The target is a polyketide cyclase/dehydrase from Actinomycetes.

Target sequence: MTDTAHVVRSVTVEIDAPAAVVWDVLVDFAAYPQWNPFTVVAASTLEIGSPIDLTLPAYDGSGGLFDTREFIRIVDPPRHLRYDNDGQIPGVLGSRDQWVTDLGPGRSSYVTTDTISGELADTAMELTGEWMQSGFDAVAHALKARAERVWAGRSGA

Starting minibinder sequence: KFKEFDYLKKELIEKLYEQFPGFANDPKFKKFIRLLEEEVEEFKEVVKKKDDDDDDDDDDDDDDLYKLLKILDQFMGLARFLFEYIAR

Backbone model:
């Protein structure tokens, strides 16, 4: 058993849309069922310390869904969203970061991470690391596609 | 001394199979059980090493039992997170 933090990091995607557009998609939680393959439902007011309620696919890939609650820690538009499980799973703290970076006119990038720590972090990583990696990569690709579609609709491209 | 640790581990594993009966043959659930068993074995080694290095050993048995119970409770919480919804 160790206290070493583990990080699961999505692919970084480059997006043909401004960072503000990517951010608007990211925080439009009501629309998540339309595009997000991993966070199928999300609800939050984005107030610091308030809940974000999430619906995720079952860990085993069975097609089941489960609900979990995390808590908003950082809202820094258009760059950074953070929420964590606030220790609700004893021995495991998971802190999710979503980053949007401005790359110039009409261009941005996105990456998301979860930092896993606590007495059972090694165990949690052994069990869920692949599930998180696959899910986060899928989110990155889906967010890119959604944001580019939204931006193209605005610009007539 | 490790007989009690093994007893508590066994009771938790039995409880896990009772609470998640649809997962008894699921490979991810079996992996969860194996990791639980490995963690208890690692804890026993920590206790063994502490005993070998000891200058005070009598009161550590109650501390060790409490620490094991905390580890086992953490595994129960993780199991609920991982498997509770899958039974639906």
């Amino acid at each position: 058993m160790t206290d070493t933090a583990h990080v699961v990091r999505s692919v970084t995607v480059e997006i043909d849309a401004p960072a503000a557009v990517v951010w608007d998609v990211l925080v439009d939680f009501a629309a998540y069922p339309q595009w997000n393959p991993f966070t199928v439902v999300a609800a939050s007011t984005l107030e610091i310390g308030s809940p974000i309620d999430l619906t995720l696919p079952a860990y085993d890939g069975s097609g089941g869904l489960f609900d979990t609650r995390e808590f908003i820690r950082i809202v820094d538009p258009p760059r950074h969203l953070r929420y964590d499980n606030d220790g609700q799973i004893p021995g495991v703290l998971g802190s999710r970061d979503q980053w949007v970076t401005d790359l110039g006119p009409g261009r941005s990038s996105y990456v998301t991470t979860d930092t896993i720590s606590g007495e059972l972090a090694d165990t949690a990583m052994e069990l869920t690391g692949e599930w998180m990696q696959s899910g986060f990569d899928a989110v990155a690709h889906a967010l890119k596609a959604r944001a580019e579609r939204v931006w193209a609709g605005r610009s007539g491209a | 001394k490790f007989k009690e640790f093994d007893y508590l581990k066994k009771e938790l594993i039995e409880k896990l199979y009772e609470q998640f009966p649809g997962f008894a043959n699921d490979p991810k659930f079996k992996k969860f059980i194996r990791l639980l068993e490995e963690e208890v074995e690692e804890f026993k080694e920590v206790v063994k090493k502490k005993d070998d290095d000891d200058d005070d050993d009598d009161d550590d048995d109650d501390d060790d039992l409490y620490k094991l119970l905390k580890i086992l409770d953490q595994f129960m919480g993780l199991a609920r997170f991982l498997f509770e919804y899958i039974a639906r």

All structures and binding effects described here are computed, and none has been measured.

The first step substitutes F23L and L78Q in the binder, and computed binding drops sharply. Loop residue F23 originally grazes target D60, while L78, in helix 3, lies in light contact with target I89, L120, T123 and L127. The variant cannot be placed reliably on the target. A polar amide may be poorly suited to the largely hydrophobic surroundings of position 78, although F23L could also contribute. The starting design remains the parent sequence, the best so far, on which the next substitutions are made.

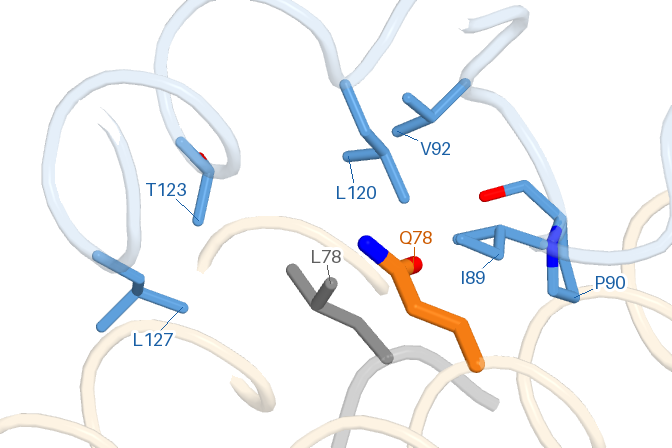
L78Q beside target I89, L120, T123 and L127, with the old side chain gray, the new one orange and target residues blue. Dashes in these pictures mark polar contacts in a single prediction; the description keeps to bonds found in a majority of the models.

With K28F and E39Y, both in helix 2, the binder comes out ahead in the prediction. K28 lies against target Y59 and D60 and hydrogen-bonds to the Y59 backbone; F28 gives up that bond and bridges Y59 and L127. Position 39 exchanges contact with target M1 for contact with E119 and L120, including a hydrogen bond to E119. The added hydrophobic contact plausibly outweighs the accompanying loss of a salt bridge between binder K31 and target E126. Both substitutions enter the parent sequence, their separate contributions unknown.

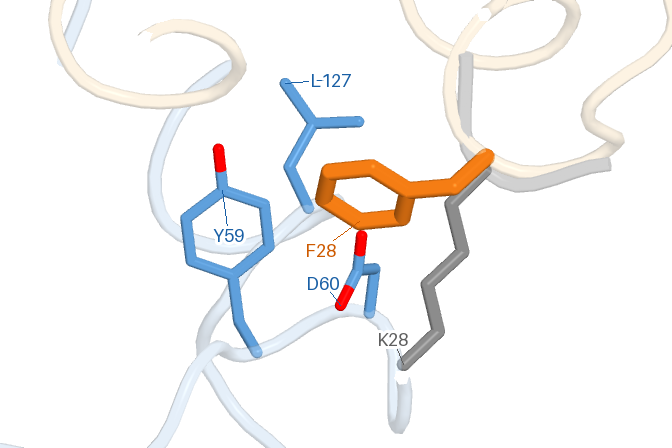
K28F with target Y59, D60 and L127.

The next step, F23N with L35H, is expected to reduce affinity. Position 23 has no lasting target contact in either form. L35, in helix 2, rests on target T123, E126 and L127, whereas histidine keeps T123 and E126 but loses L127. Binder K31 regains its salt bridge to E126 while losing a hydrogen bond to that residue's backbone. A polar ring may cover this patch less well than leucine, though an indirect effect of F23N remains possible. Neither substitution is kept.

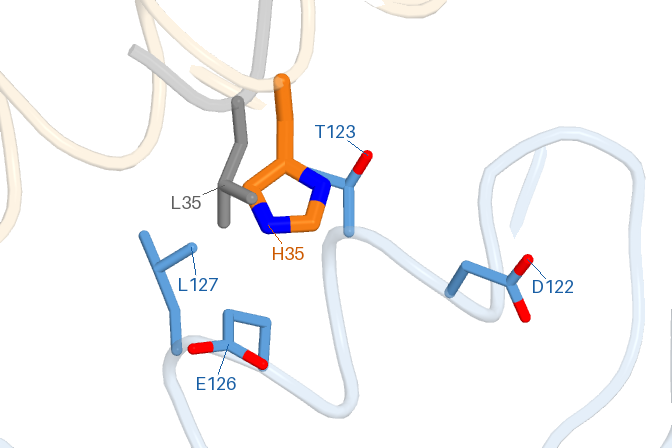
L35H with target T123, E126 and L127.

G77R and A87L make the binder much less likely to bind, by the model. In the parent sequence, G77 of helix 3 just reaches target P90, and A87, in the terminal loop, brushes target L65. No dependable complex emerges for the variant. Arginine may need more room than the glycine site offers, but the two substitutions cannot be separated, and both are dropped.

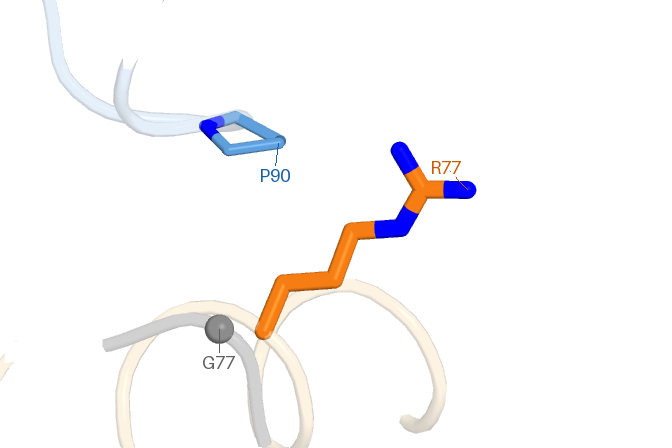
G77R next to target P90.

Substituting L82Y and F83K in helix 3 puts the design far behind in the prediction. Y82 keeps the leucine's contact with target Y59 and adds L127, while position 83 has no persistent contact before or after. Further along the helix, binder Q74 loses target P90 and G91. The larger ring may shift the helix, or lysine may disturb the binder's own packing, but the contacts do not fully explain so large a decline. The parent sequence stands.

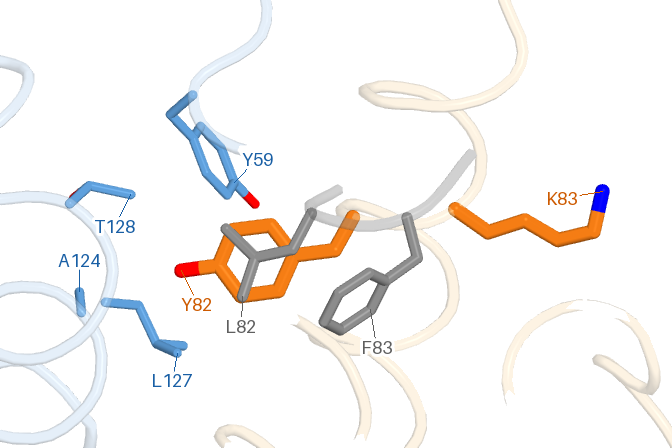
L82Y and F83K with target Y59, L127 and T128.

Q74M together with I86L leaves computed binding about level. Methionine in helix 3 meets the same target residues as glutamine, namely P90, G91, E119 and L120, which suggests that the reach of the side chain matters more here than its amide. In the terminal loop, I86 skims target L65 and F66, whereas L86 leans on D60. The pair is not adopted.

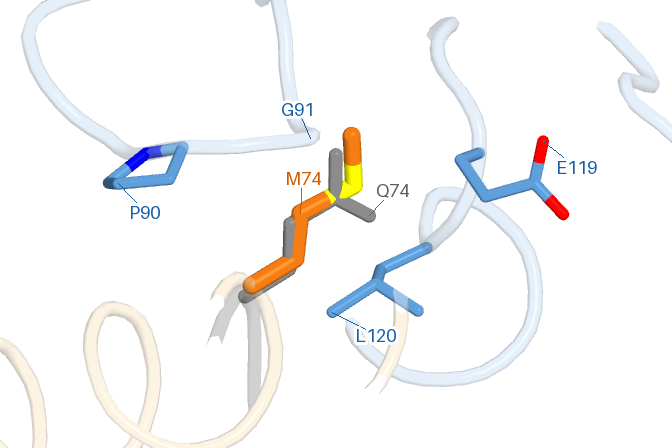
Q74M with target P90, G91, E119 and L120.

A large fall in computed binding follows F23I and F32W. F32, in helix 2, sits against target L127, and F23 has no regular contact with the target. The model finds no trustworthy arrangement for the variant. The fused rings of tryptophan may be too wide for the space beside L127, or a β-branched residue at position 23 may alter the binder's loop. Both phenylalanines stay.

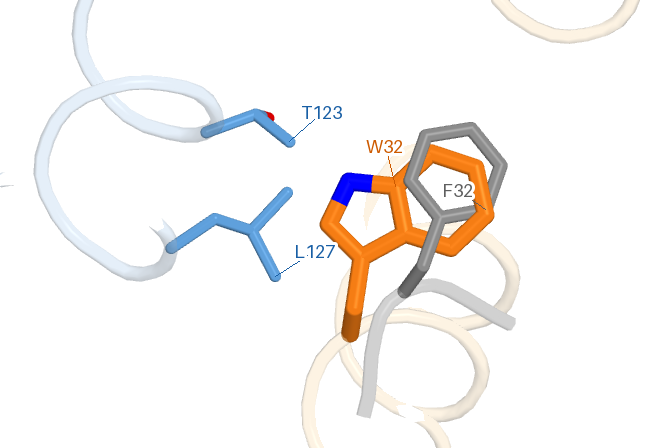
F32W near target T123 and L127, with the variant overlaid on the parent's pose.

The combination of L78V and L82M is expected to reduce affinity greatly. These helix 3 leucines contact target L120 and Y59, respectively, and once they are replaced the binder's position becomes uncertain. Valine is shorter and less favorable in a helix, and methionine is more flexible than leucine. Since both replacements are nonpolar, the result suggests that shape matters on this face as well as hydrophobicity. The leucines are retained.

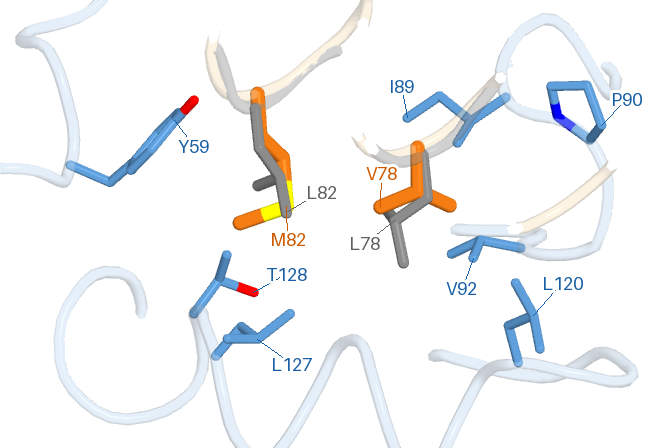
L78V and L82M among target Y59, I89, L120 and L127, with the variant overlaid on the parent's pose.

Computed binding goes up with F81Y and A87R. In helix 3, F81 contacts target I89; tyrosine preserves this, adds F66 and hydrogen-bonds to T68. Where A87 only brushes target L65, R87 lies along L65 and D67, forms a salt bridge with D67 and makes a backbone-to-backbone hydrogen bond with L65. Each substitution supplies a polar partner for a target strand, and either or both may account for the gain. They are carried forward together.

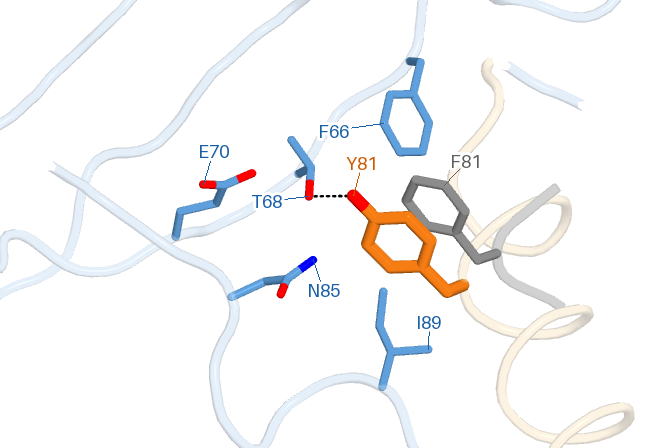
F81Y with target F66, T68 and I89.

The following step introduces Y85N and I86L in the terminal loop, and the design is more likely to bind, by the model. N85 keeps the tyrosine's contact with target F66 and its main-chain hydrogen bond to D67, so the ring appears dispensable. I86 now touches target Y59, while L86 extends across A58, Y59, D60 and F66. This broader fit may explain the improvement, but I86L brought no net gain alongside Q74M, so any benefit may depend on the neighboring N85 or R87. Both substitutions join the parent sequence.

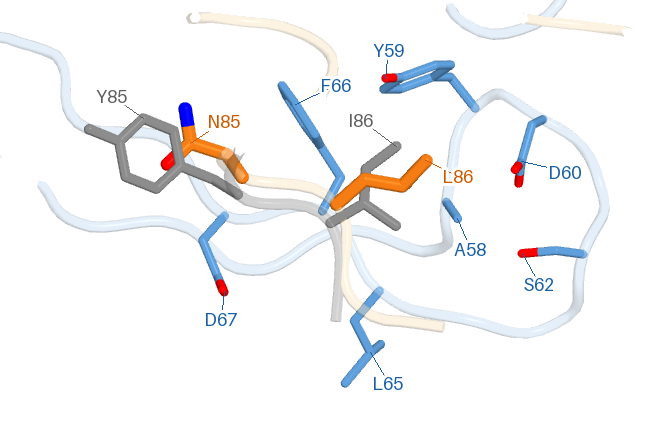
Y85N and I86L with target A58, Y59, D60, F66 and D67.

K70R and Q74K produce no appreciable change in predicted affinity. R70 forms a salt bridge with target E119, where K70 has no stable contact. K74 also pairs with E119 and keeps the glutamine's contacts with target P90, G91 and L120. Binder Y39, however, loses its contact and hydrogen bond with E119, so the new charges may simply replace one partner of that glutamate with others. The parent sequence is unchanged.

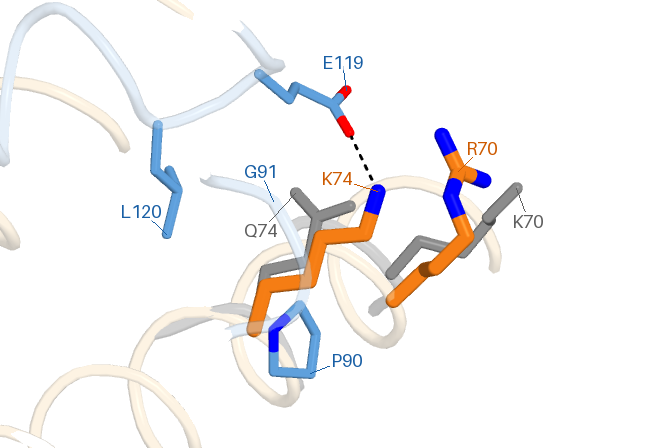
K70R and Q74K with target P90, G91, E119 and L120.

With F28L and F75V, computed binding goes down. L28 retains the contacts with target Y59, D60 and L127, and V75, in helix 3, still reaches target L120. Nearby, binder Q74 loses L120 and binder I71 gains target E119. The small, β-branched valine may support the packing around L120 less well than phenylalanine, although this step does not isolate it. The pair is discarded.

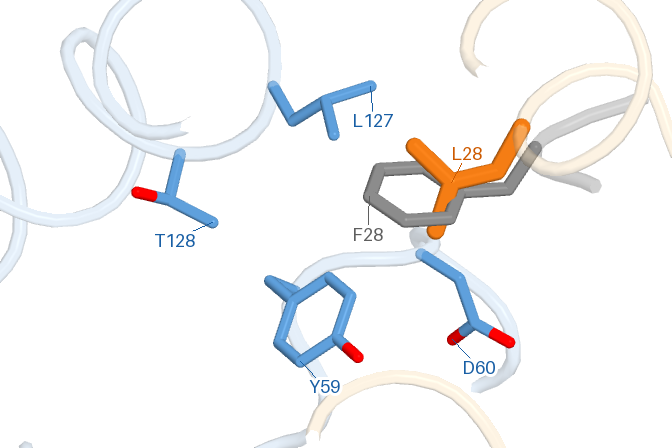
F28L with target Y59, D60 and L127.

E42K and K67E leave the design about as likely to bind as before, by the model. E42, in helix 2, touches target M1 and hydrogen-bonds to its backbone; lysine keeps the contact without the bond. Binder position 67 stays clear of the target with either charge. The hydrogen bond to the target's amino terminus therefore seems to contribute little. Neither charge reversal is taken forward.

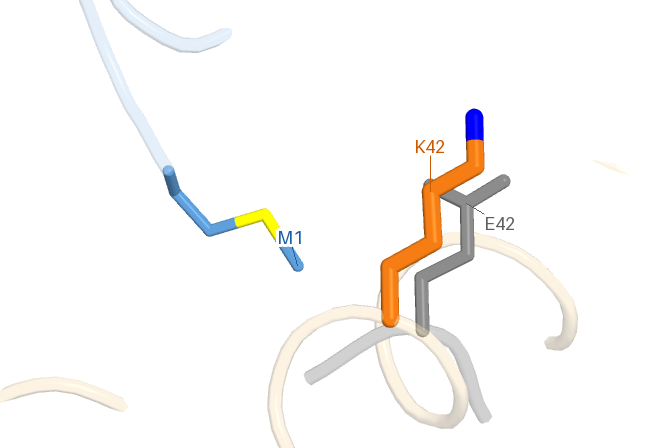
E42K beside target M1.

The prediction is essentially the same after I13V and F23Y. Neither position 13, in helix 1, nor loop position 23 engages the target consistently before or after, in keeping with the neutral result. The earlier replacements of F23 all removed its ring and accompanied declines, but each came with a substitution at the interface, so a need for the ring is unproven. The parent sequence is kept.

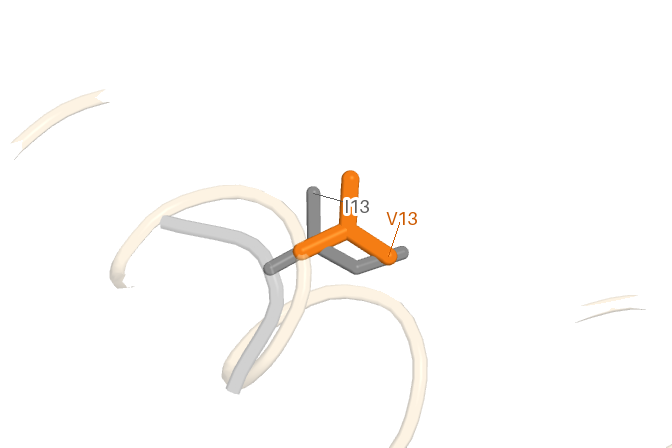
I13V, with no target residue near enough to be drawn.

F28I with R88P comes out even in the prediction. Isoleucine holds target Y59 and D60 but loses L127. At the binder's carboxyl terminus, proline gives up the salt bridge between R88 and target D60 and only grazes G64 and L65, while binder R87 gains contact with target D67. The lost interactions appear to be minor or compensated, and the substitutions are set aside.

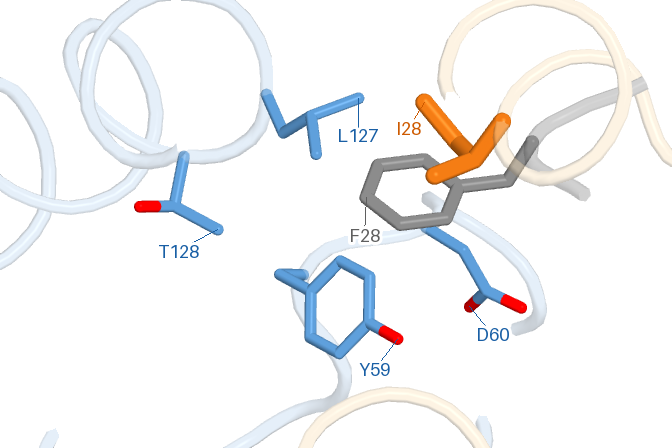
F28I with target Y59, D60 and L127.

Expected affinity holds steady with F32Y and R88K. Y32 contacts target L127 as phenylalanine does, K88 preserves the salt bridge to target D60, and binder L78 picks up target V92. Position 32 thus seems to accept an added hydroxyl, even though the tryptophan variant fared badly. The parent sequence again remains in place.

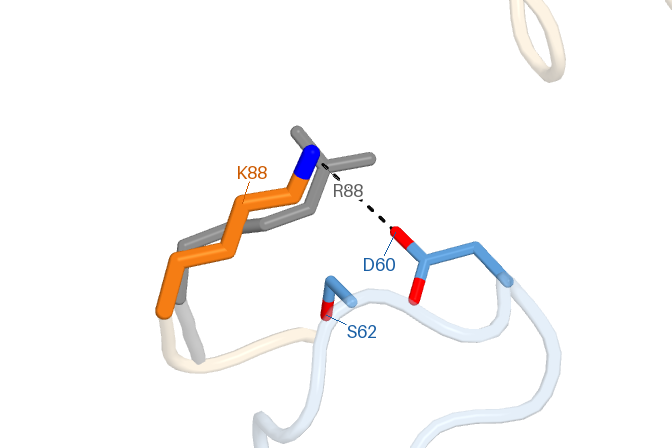
R88K with target D60 and S62.

Pairing F28L with Y39F has little effect on computed binding. L28 keeps target Y59 and D60 but not L127. F39 still rests on target M1 and L120, which the tyrosine also reaches in the current parent sequence, but loses E119 and the hydrogen bond to it. The ring therefore seems more important than the hydroxyl. Tolerance of F28L here also points to F75V as the likelier cause of their earlier joint decline. Neither substitution is retained.

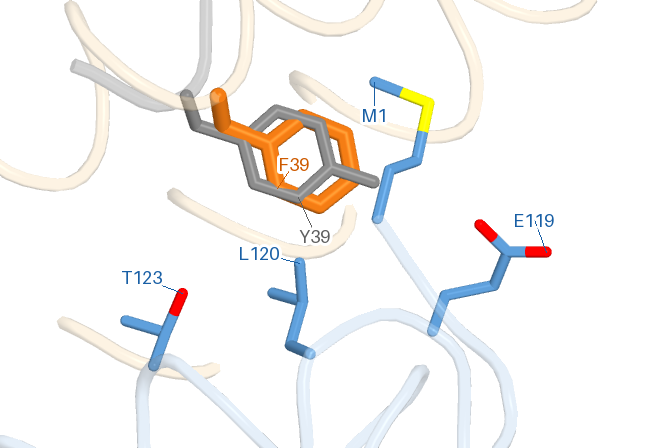
Y39F with target M1, E119 and L120.

E42R and F75E leave the binder far less likely to bind, by the model. In the parent sequence, E42 bonds to the backbone of target M1 and F75 lies against target L120; the variant has no reliably predicted binding mode. Because lysine was tolerated at position 42, F75E is the more probable cause. It would put a carboxylate against a hydrophobic side chain and near the acidic target residue E119. Both substitutions are rejected.

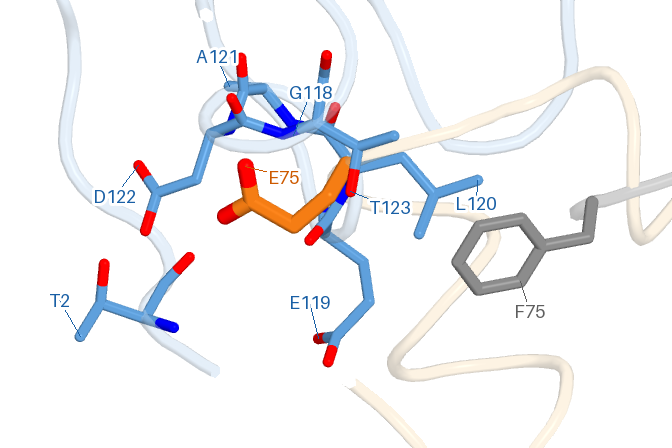
F75E near target E119, L120 and T123, with the variant overlaid on the parent's pose.

The best design overall carries K28F, E39Y, F81Y, Y85N, I86L and A87R. It comes out far ahead of the starting design in the prediction, and its interface is modelled with confidence.

Final minibinder sequence: KFKEFDYLKKELIEKLYEQFPGFANDPFFKKFIRLLEEYVEEFKEVVKKKDDDDDDDDDDDDDDLYKLLKILDQFMGLARYLFENLRR

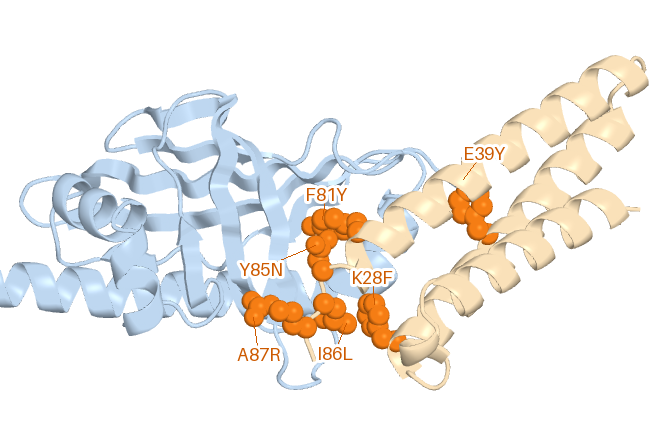
The whole final complex, with the target pale blue, the binder pale orange and side chains that differ from the start shown as orange spheres.

Against this target, the predictions favor well-fitted hydrophobic side chains from helices 2 and 3 over target Y59, I89, L120 and L127. Binder position 28 accepts phenylalanine, leucine or isoleucine, and positions 32 and 39 accept phenylalanine or tyrosine. Phenylalanine at 75 and leucine at 35, 78 and 82 are best preserved. Position 74, beside target P90 and G91, tolerates long side chains of varied polarity.

Along the target's strands, the favored designs combine packing with specific polar contacts. Binder Y81 bonds to target T68, L86 fits against target Y59 and F66, and R87 pairs with target D67, while the main chain at binder positions 85 and 87 bonds to target D67 and L65. Extra salt bridges to target E119 bring no predicted gain, and the polar contacts of binder positions 42 and 88 appear optional.

Although every substitution was assessed in a pair, the predictions argue against polar or charged residues at binder positions 35, 75 and 78, valine at 75 or 78, replacement of L82, and added bulk such as tryptophan at 32 or arginine at 77.